Designing a minibinder for an elongation factor G-binding protein

An arginine on one of the target's helices meets acidic, aliphatic and aromatic binder side chains alike. The target is the elongation factor G-binding protein C-terminal treble-clef zinc-finger domain-containing protein from Nocardiaceae, possibly just one domain of it. Every structure and binding effect here is predicted by computation rather than measured.

The target: MRHPTKTEIMSSLVNSSRNKAKSMSFPNNFDEVQWSDRDFYGWIDPRASHRAYLVTDHRSELVAVEFRVAAVDPIRTRGVMCNLCRSMRRSGEAALFTAQKAGPAGKAANSVGTYICVDFDCSLYVRNAKPLSDPQPERSLLSETRIENLRRRLDGFLTRIVGASSAGR

The starting 63-residue minibinder: NGPFDDLTEEQEENRDLVVQYIFAYAEGDTDALAELEAKAAAKGKTFEQTYYEDEGIYELRLV

Each round mutates the baseline, the best binder so far.

We begin with Q11E/E12Q/L60A. In the binder's helix, Q11 grazes target K107 and E12 forms a salt bridge with target K20, while L60, in its second strand, pairs backbones with target S111. Would these mutations change predicted binding? Yes, it is stronger, and this becomes the baseline. The salt bridge goes, A60 keeps the pairing, and binder I22 and Y58 gain contact with target S111 and Y115. A smaller residue at 60 may let the surfaces settle together, though no mutation is tested alone.

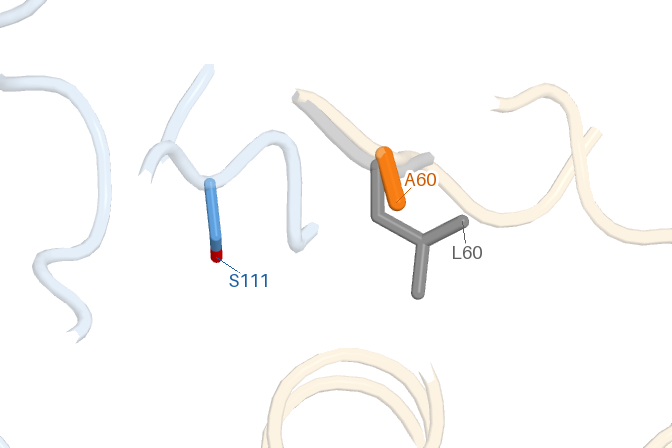
L60A beside target S111, with the old side chain gray, the new one orange and the target blue. Dashes in these pictures mark polar contacts in a single prediction; some don't hold up in repeat predictions, and the text doesn't count them.

Next comes F4Q/D16F/R61K. F4, in the binder's opening loop, lies against target N15 and S16, D16 pairs with target R68, and R61 touches target N110. Is this likely to strengthen binding? No, it is probably neutral, and the baseline stays. Q4 keeps the backbone hydrogen bonds to target S16 and R18. F16 loses the salt bridge, perhaps offset by a new one between binder E27 and target R76.

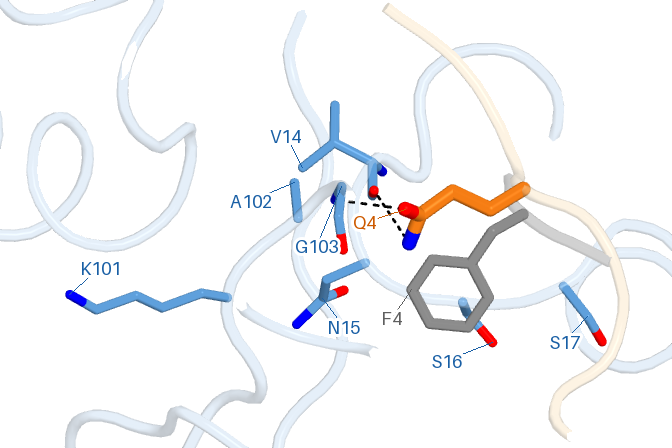
F4Q among target V14, N15, S16 and G103.

Consider D6R/E55L/I57L. D6 hydrogen-bonds to target S17 and N19, E55 pairs with that helical arginine, target R160, and I57 rests on target V112, F157 and R160. Is this variant going to bind worse? Yes, the prediction is worse. L57 keeps its packing, but R6 loses the hydrogen bonds and L55 the salt bridge, losses that may matter in combination.

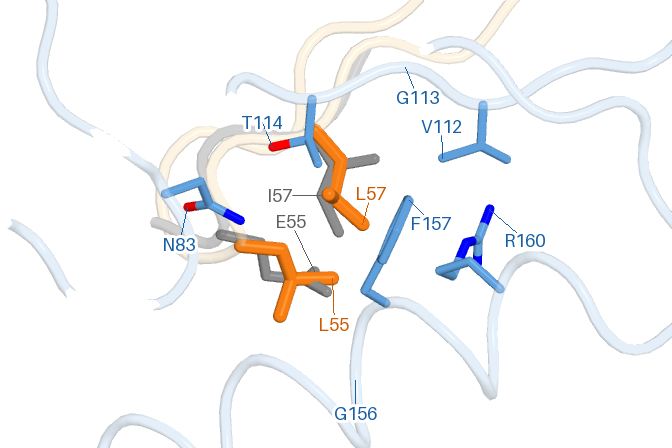
I57L and E55L near target V112, F157 and R160.

D6Y/V18L/E55R changes the same two acids, plus V18, which touches target A109. Would it be worth keeping? No, predicted binding declines. L18 extends to target N110 and S111, but Y6 loses the hydrogen bonds and R55 puts a positive charge beside target R160, where repulsion plausibly contributes.

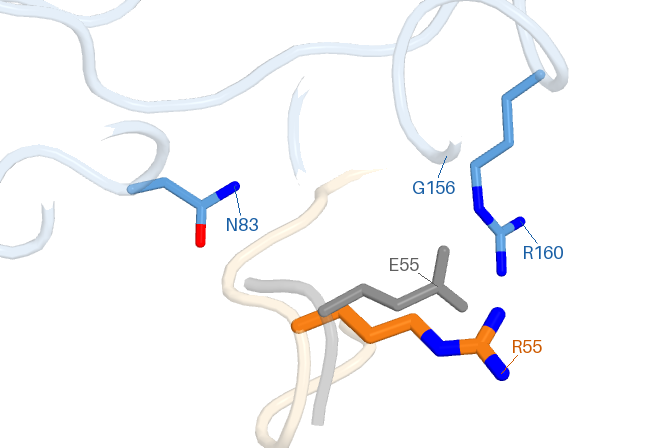
E55R with target N83, G156 and R160.

In F23R/E55G/A60S, F23 covers target R68, V69, A70, L96 and T98, while E55 and A60 hold target R160 and S111. Does this improve, impair or maintain binding? It likely maintains it, so the baseline stands. R23 keeps only target A70, G55 loses the salt bridge, and S60 preserves the backbone pairing. Neither the ring nor the acid appears essential.

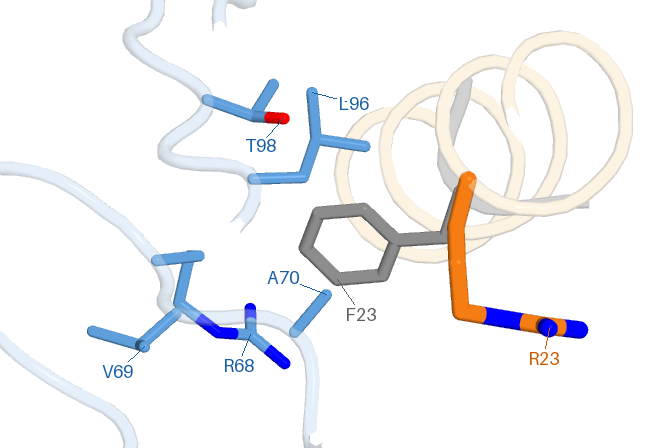
F23R facing target R68, A70, L96 and T98.

Now take F4S/I22V/Y58S. F4 leans on target N15 and S16, I22 on target S111, and Y58 on target L96 and Y115. Does this weaken or strengthen binding? Neither; the prediction is steady, and nothing is adopted. Side-chain packing shrinks, but S4 and S58 retain their backbone hydrogen bonds, which may be what counts at these positions.

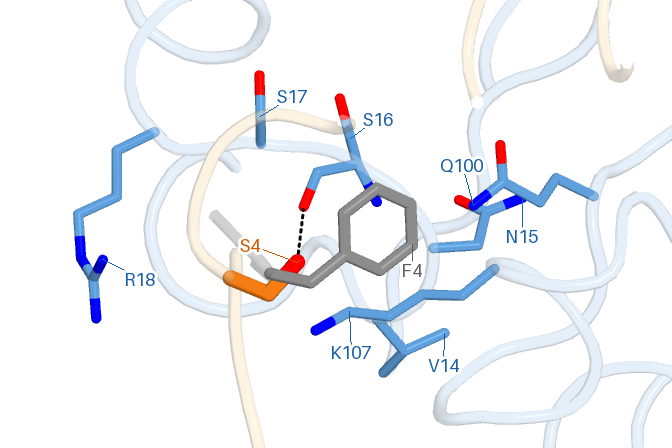
F4S alongside target N15, S16 and R18.

What about R15T/D16E/A26Y? R15 hydrogen-bonds to target Q100 near the target's positive K20 and R68, D16 pairs with that R68, and A26 brushes target L96 and Y115. Would the variant bind any differently? Yes, more weakly, by prediction. E16 keeps the salt bridge, T15 loses the hydrogen bond, and Y26 takes over target L96 and Y115 from binder Y58, which suggests crowding.

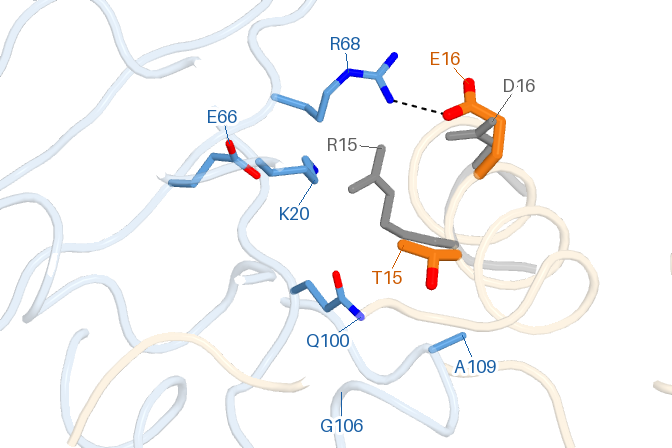
R15T and D16E near target K20, R68 and Q100.

D16R/F23L/A60Q alters the partner of target R68, the ring over target L96 and T98, and the alanine paired with target S111. Is it likely to strengthen binding? No, it probably weakens it greatly. The salt bridge disappears, L23 covers less surface, and binder D6 loses its hydrogen bonds. Charge reversal at 16 or bulk at 60 could be responsible.

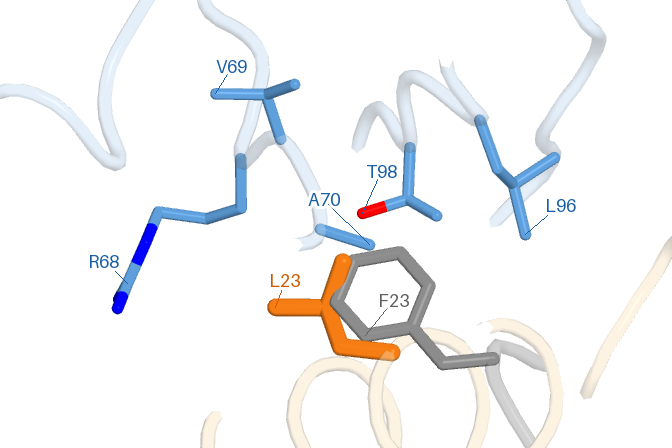
F23L against target R68, V69, A70 and L96.

Turn to R15L/F23N/F47L. R15 sits by target Q100, K20 and R68, F23 covers the patch around target A70, and F47 has no lasting target contact. Is this variant going to bind worse? No, it is predicted to bind better, and it becomes the baseline. L15 nestles against target Q100 and A109, N23 makes little contact, and binder V19 and A26 gain target T98 and Y115. Leucine may relieve repulsion while supplying packing that threonine lacks, though its share cannot be separated from the others.

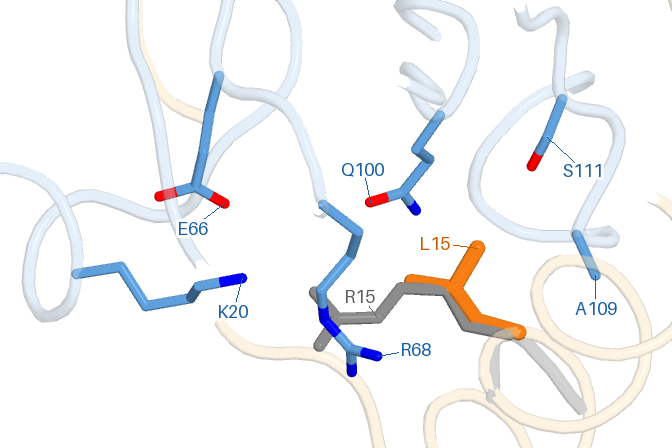
R15L among target K20, R68, Q100 and A109.

In G2A/P3F/I22V, G2 skims target S11 through V14, P3 touches target L13, S17 and R18, and I22 meets target S111 and V112. Would these be worth keeping? Not especially; predicted binding hardly changes. F3 adds target S11 and A21, and V22 shifts to target T98, so more contact need not mean a better design.

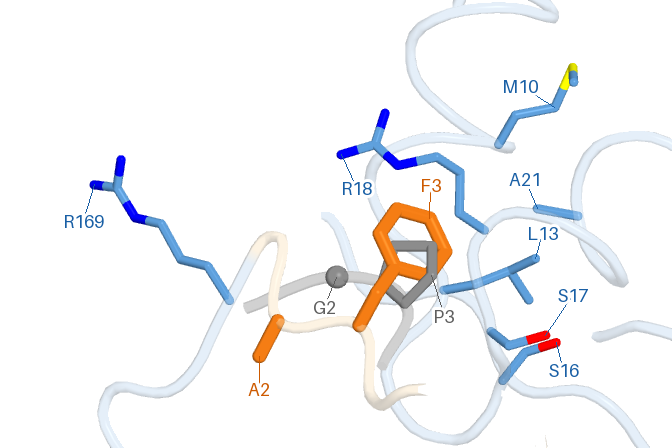
P3F and G2A by target L13, S17, R18 and A21.

Then comes N14Q/E27L/E59Q. N14 and E27 touch the target only lightly, whereas E59 forms salt bridges with target K101 and R160. Is binding improved, impaired or maintained? Likely maintained, with the baseline unchanged. Q59 loses both bridges but still hydrogen-bonds to target N110 and lies on target V112, so the charge seems dispensable.

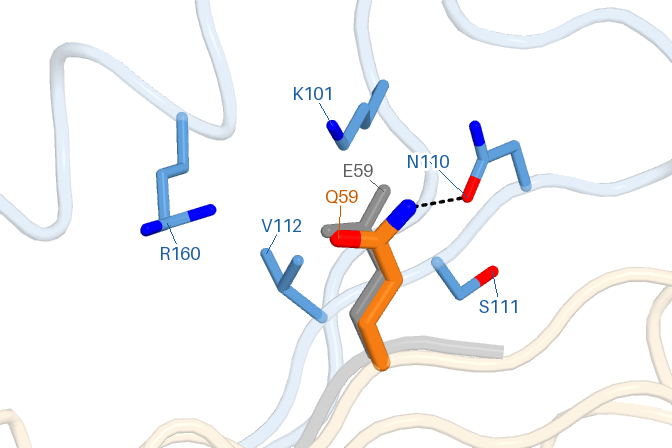
E59Q with target K101, N110, V112 and R160.

F4L/N23W/E59Y replaces the ring on target N15 and S16, the asparagine near target A70, and that same glutamate. Does it weaken or strengthen binding? Neither, by prediction, and the baseline holds. W23 covers the patch again and hydrogen-bonds to target T98, while L4 loses the backbone bond to target S16 and Y59 the salt bridges. Gains and losses may cancel.

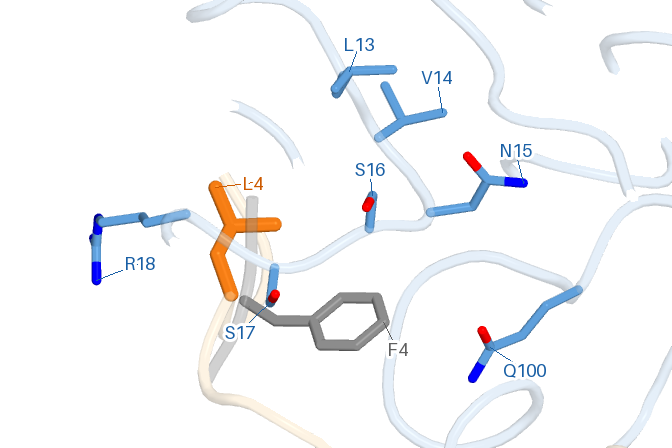
F4L near target N15, S16 and R18.

Compare F4L/L7F/I22D. F4 pairs backbones with target S16 and R18, L7 touches target K107, and I22 rests on target S111 and V112. Would this bind any differently? Yes, it is expected to bind far more weakly. The opening loop rearranges its contacts, F7 spreads toward target Q100, and D22 hydrogen-bonds to target S111. Since F4L is tolerated in the previous round, suspicion falls on bulk at 7 or the cost of burying a charge at 22.

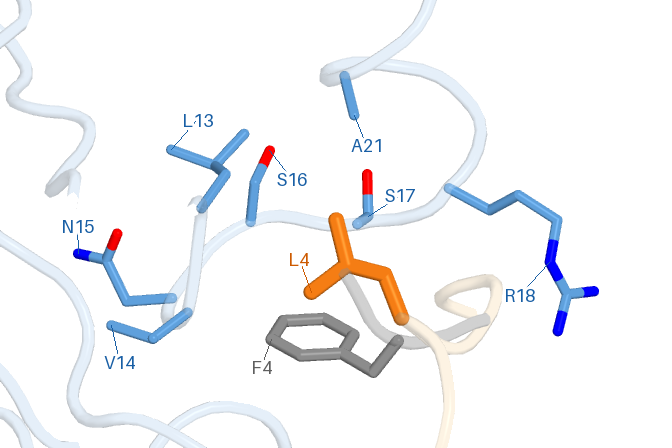
F4L with target L13, V14, S16 and S17.

In G2K/V19N/E55L, G2 lies loosely by target L13, V19 sits on target R68 and T98, and E55 pairs with target R160. Is this likely to strengthen binding? No, it probably weakens it severely. The binder can no longer be placed reliably, so contacts cannot explain the result, though losing nonpolar packing at 19 is a candidate.

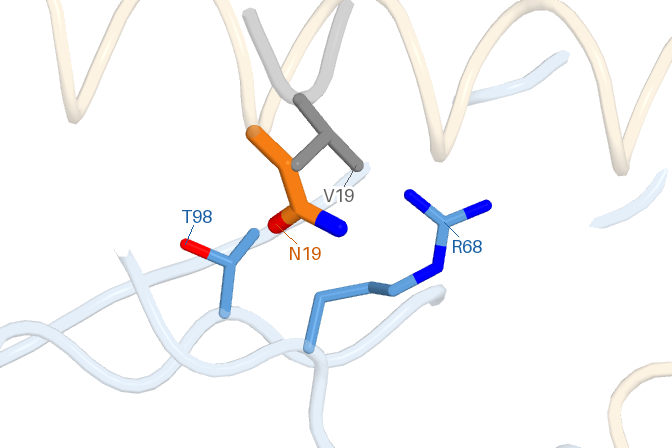
V19N overlaid on the baseline's pose, with target R68 and T98.

Q12Y/V19S/G56R changes that valine again, along with Q12, which grazes target R68, and G56, whose backbone hydrogen-bonds to target T114. Is this variant going to bind worse? Yes, far worse in the prediction, again without a trustworthy arrangement. A polar residue at 19 is the common thread, but replacing the glycine could matter as much.

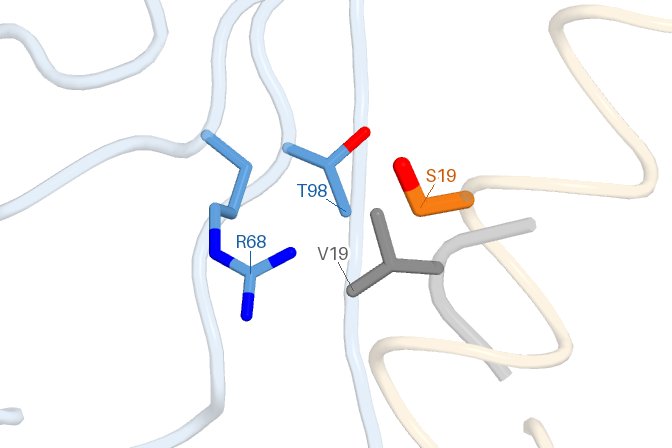
V19S overlaid on the baseline's pose, beside target R68 and T98.

With E11D/G56N/A60L, the old residues graze target K107 and make backbone bonds to target T114 and S111, respectively. Would it be worth keeping? No, predicted binding declines sharply. Those bonds survive, but binder V19 and I22 lose target T98 and V112. Larger side chains on the strand may keep the helix from seating closely.

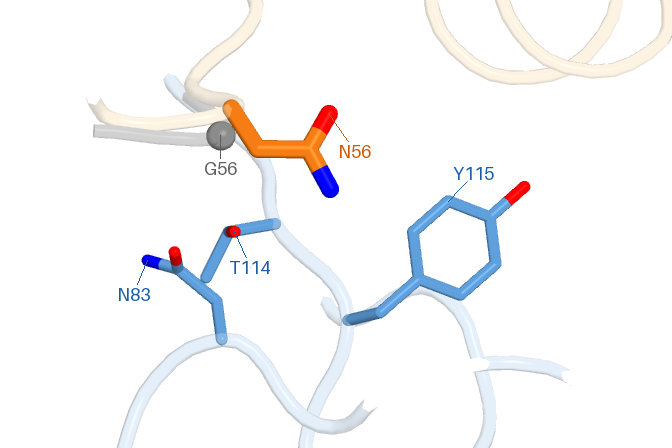
G56N among target N83, T114 and Y115.

Now consider P3H/D6T/E27Y. P3 lies on target L13, S17 and R18, D6 hydrogen-bonds to target S17 and N19, and E27 brushes target A71 and R76. Does this improve, impair or maintain binding? It is predicted to maintain it, and the baseline stays. T6 loses its hydrogen bonds, while H3 and Y27 form new ones to the backbone of target L13 and A71, which may make up the difference.

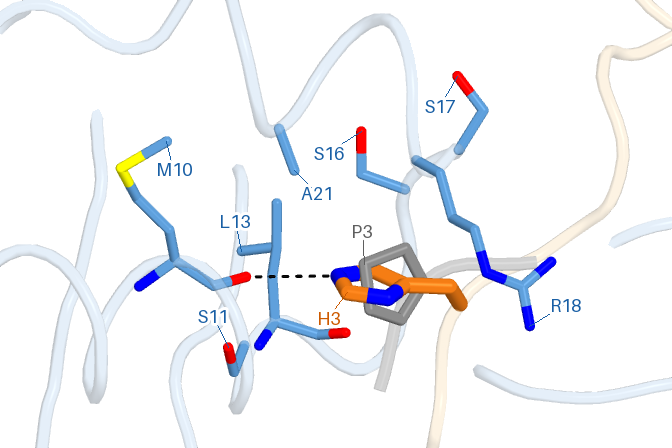
P3H by target S11, L13, S17 and R18.

In D16S/G56H/R61I, D16 forms a salt bridge with target R68, the backbone of G56 bonds to target T114, and R61 touches target N110. Does this weaken or strengthen binding? It is predicted to weaken it greatly, and no dependable placement emerges to explain why. Positions 16 and 61 have tolerated other mutations, so the glycine is the leading suspect, without being isolated.

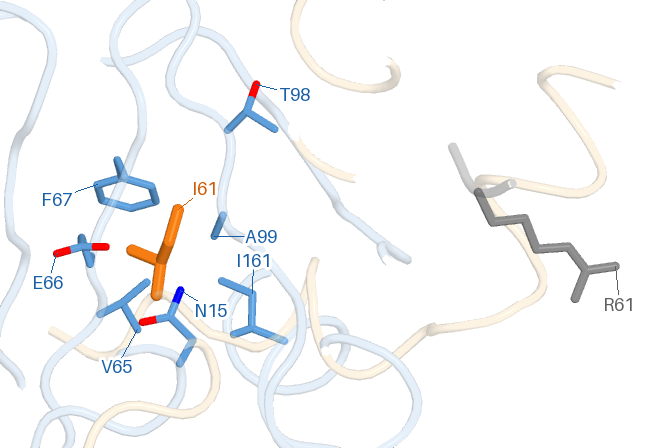
R61I overlaid on the baseline's pose, with target E66, F67, T98 and A99.

The best design overall carries Q11E/E12Q/L60A and R15L/F23N/F47L. It is predicted to bind far better than the starting minibinder, through a confidently modelled interface.

The final design: NGPFDDLTEEEQENLDLVVQYINAYAEGDTDALAELEAKAAAKGKTLEQTYYEDEGIYEARLV

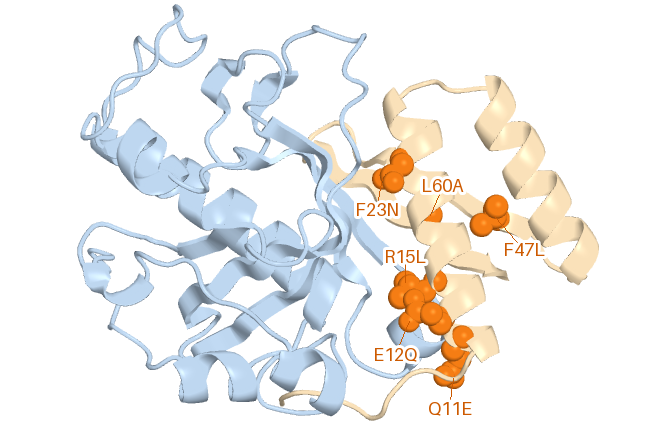
The whole final complex, with the target pale blue, the binder pale orange and the side chains that differ from the start as orange spheres.

So what does this target want from a binder? The predictions favor a strand whose backbone bonds to target T114, G113 and S111 through binder positions 56, 58 and 60, with glycine at 56 and a small residue at 60. Between them, an aliphatic side chain at 57 lies on target V112, F157 and R160. On the binder's helix they favor nonpolar side chains: leucine at 15 against target Q100 and A109, valine at 19 against target R68 and T98, and isoleucine or valine at 22. The opening loop adds backbone bonds from position 4 to target S16 and R18, with considerable freedom in the side chain.

The best design keeps acids at binder positions 6, 16, 55 and 59, though each is replaced in some variant without predicted loss, and position 23 accepts very different side chains. The predictions disfavor a polar residue at 19, any tested replacement of G56, bulk at 7, 26 or 60, aspartate at 22, and arginine at 16 or 55, opposite the target's own arginines. Because every round changes several residues together, each of these preferences remains an inference.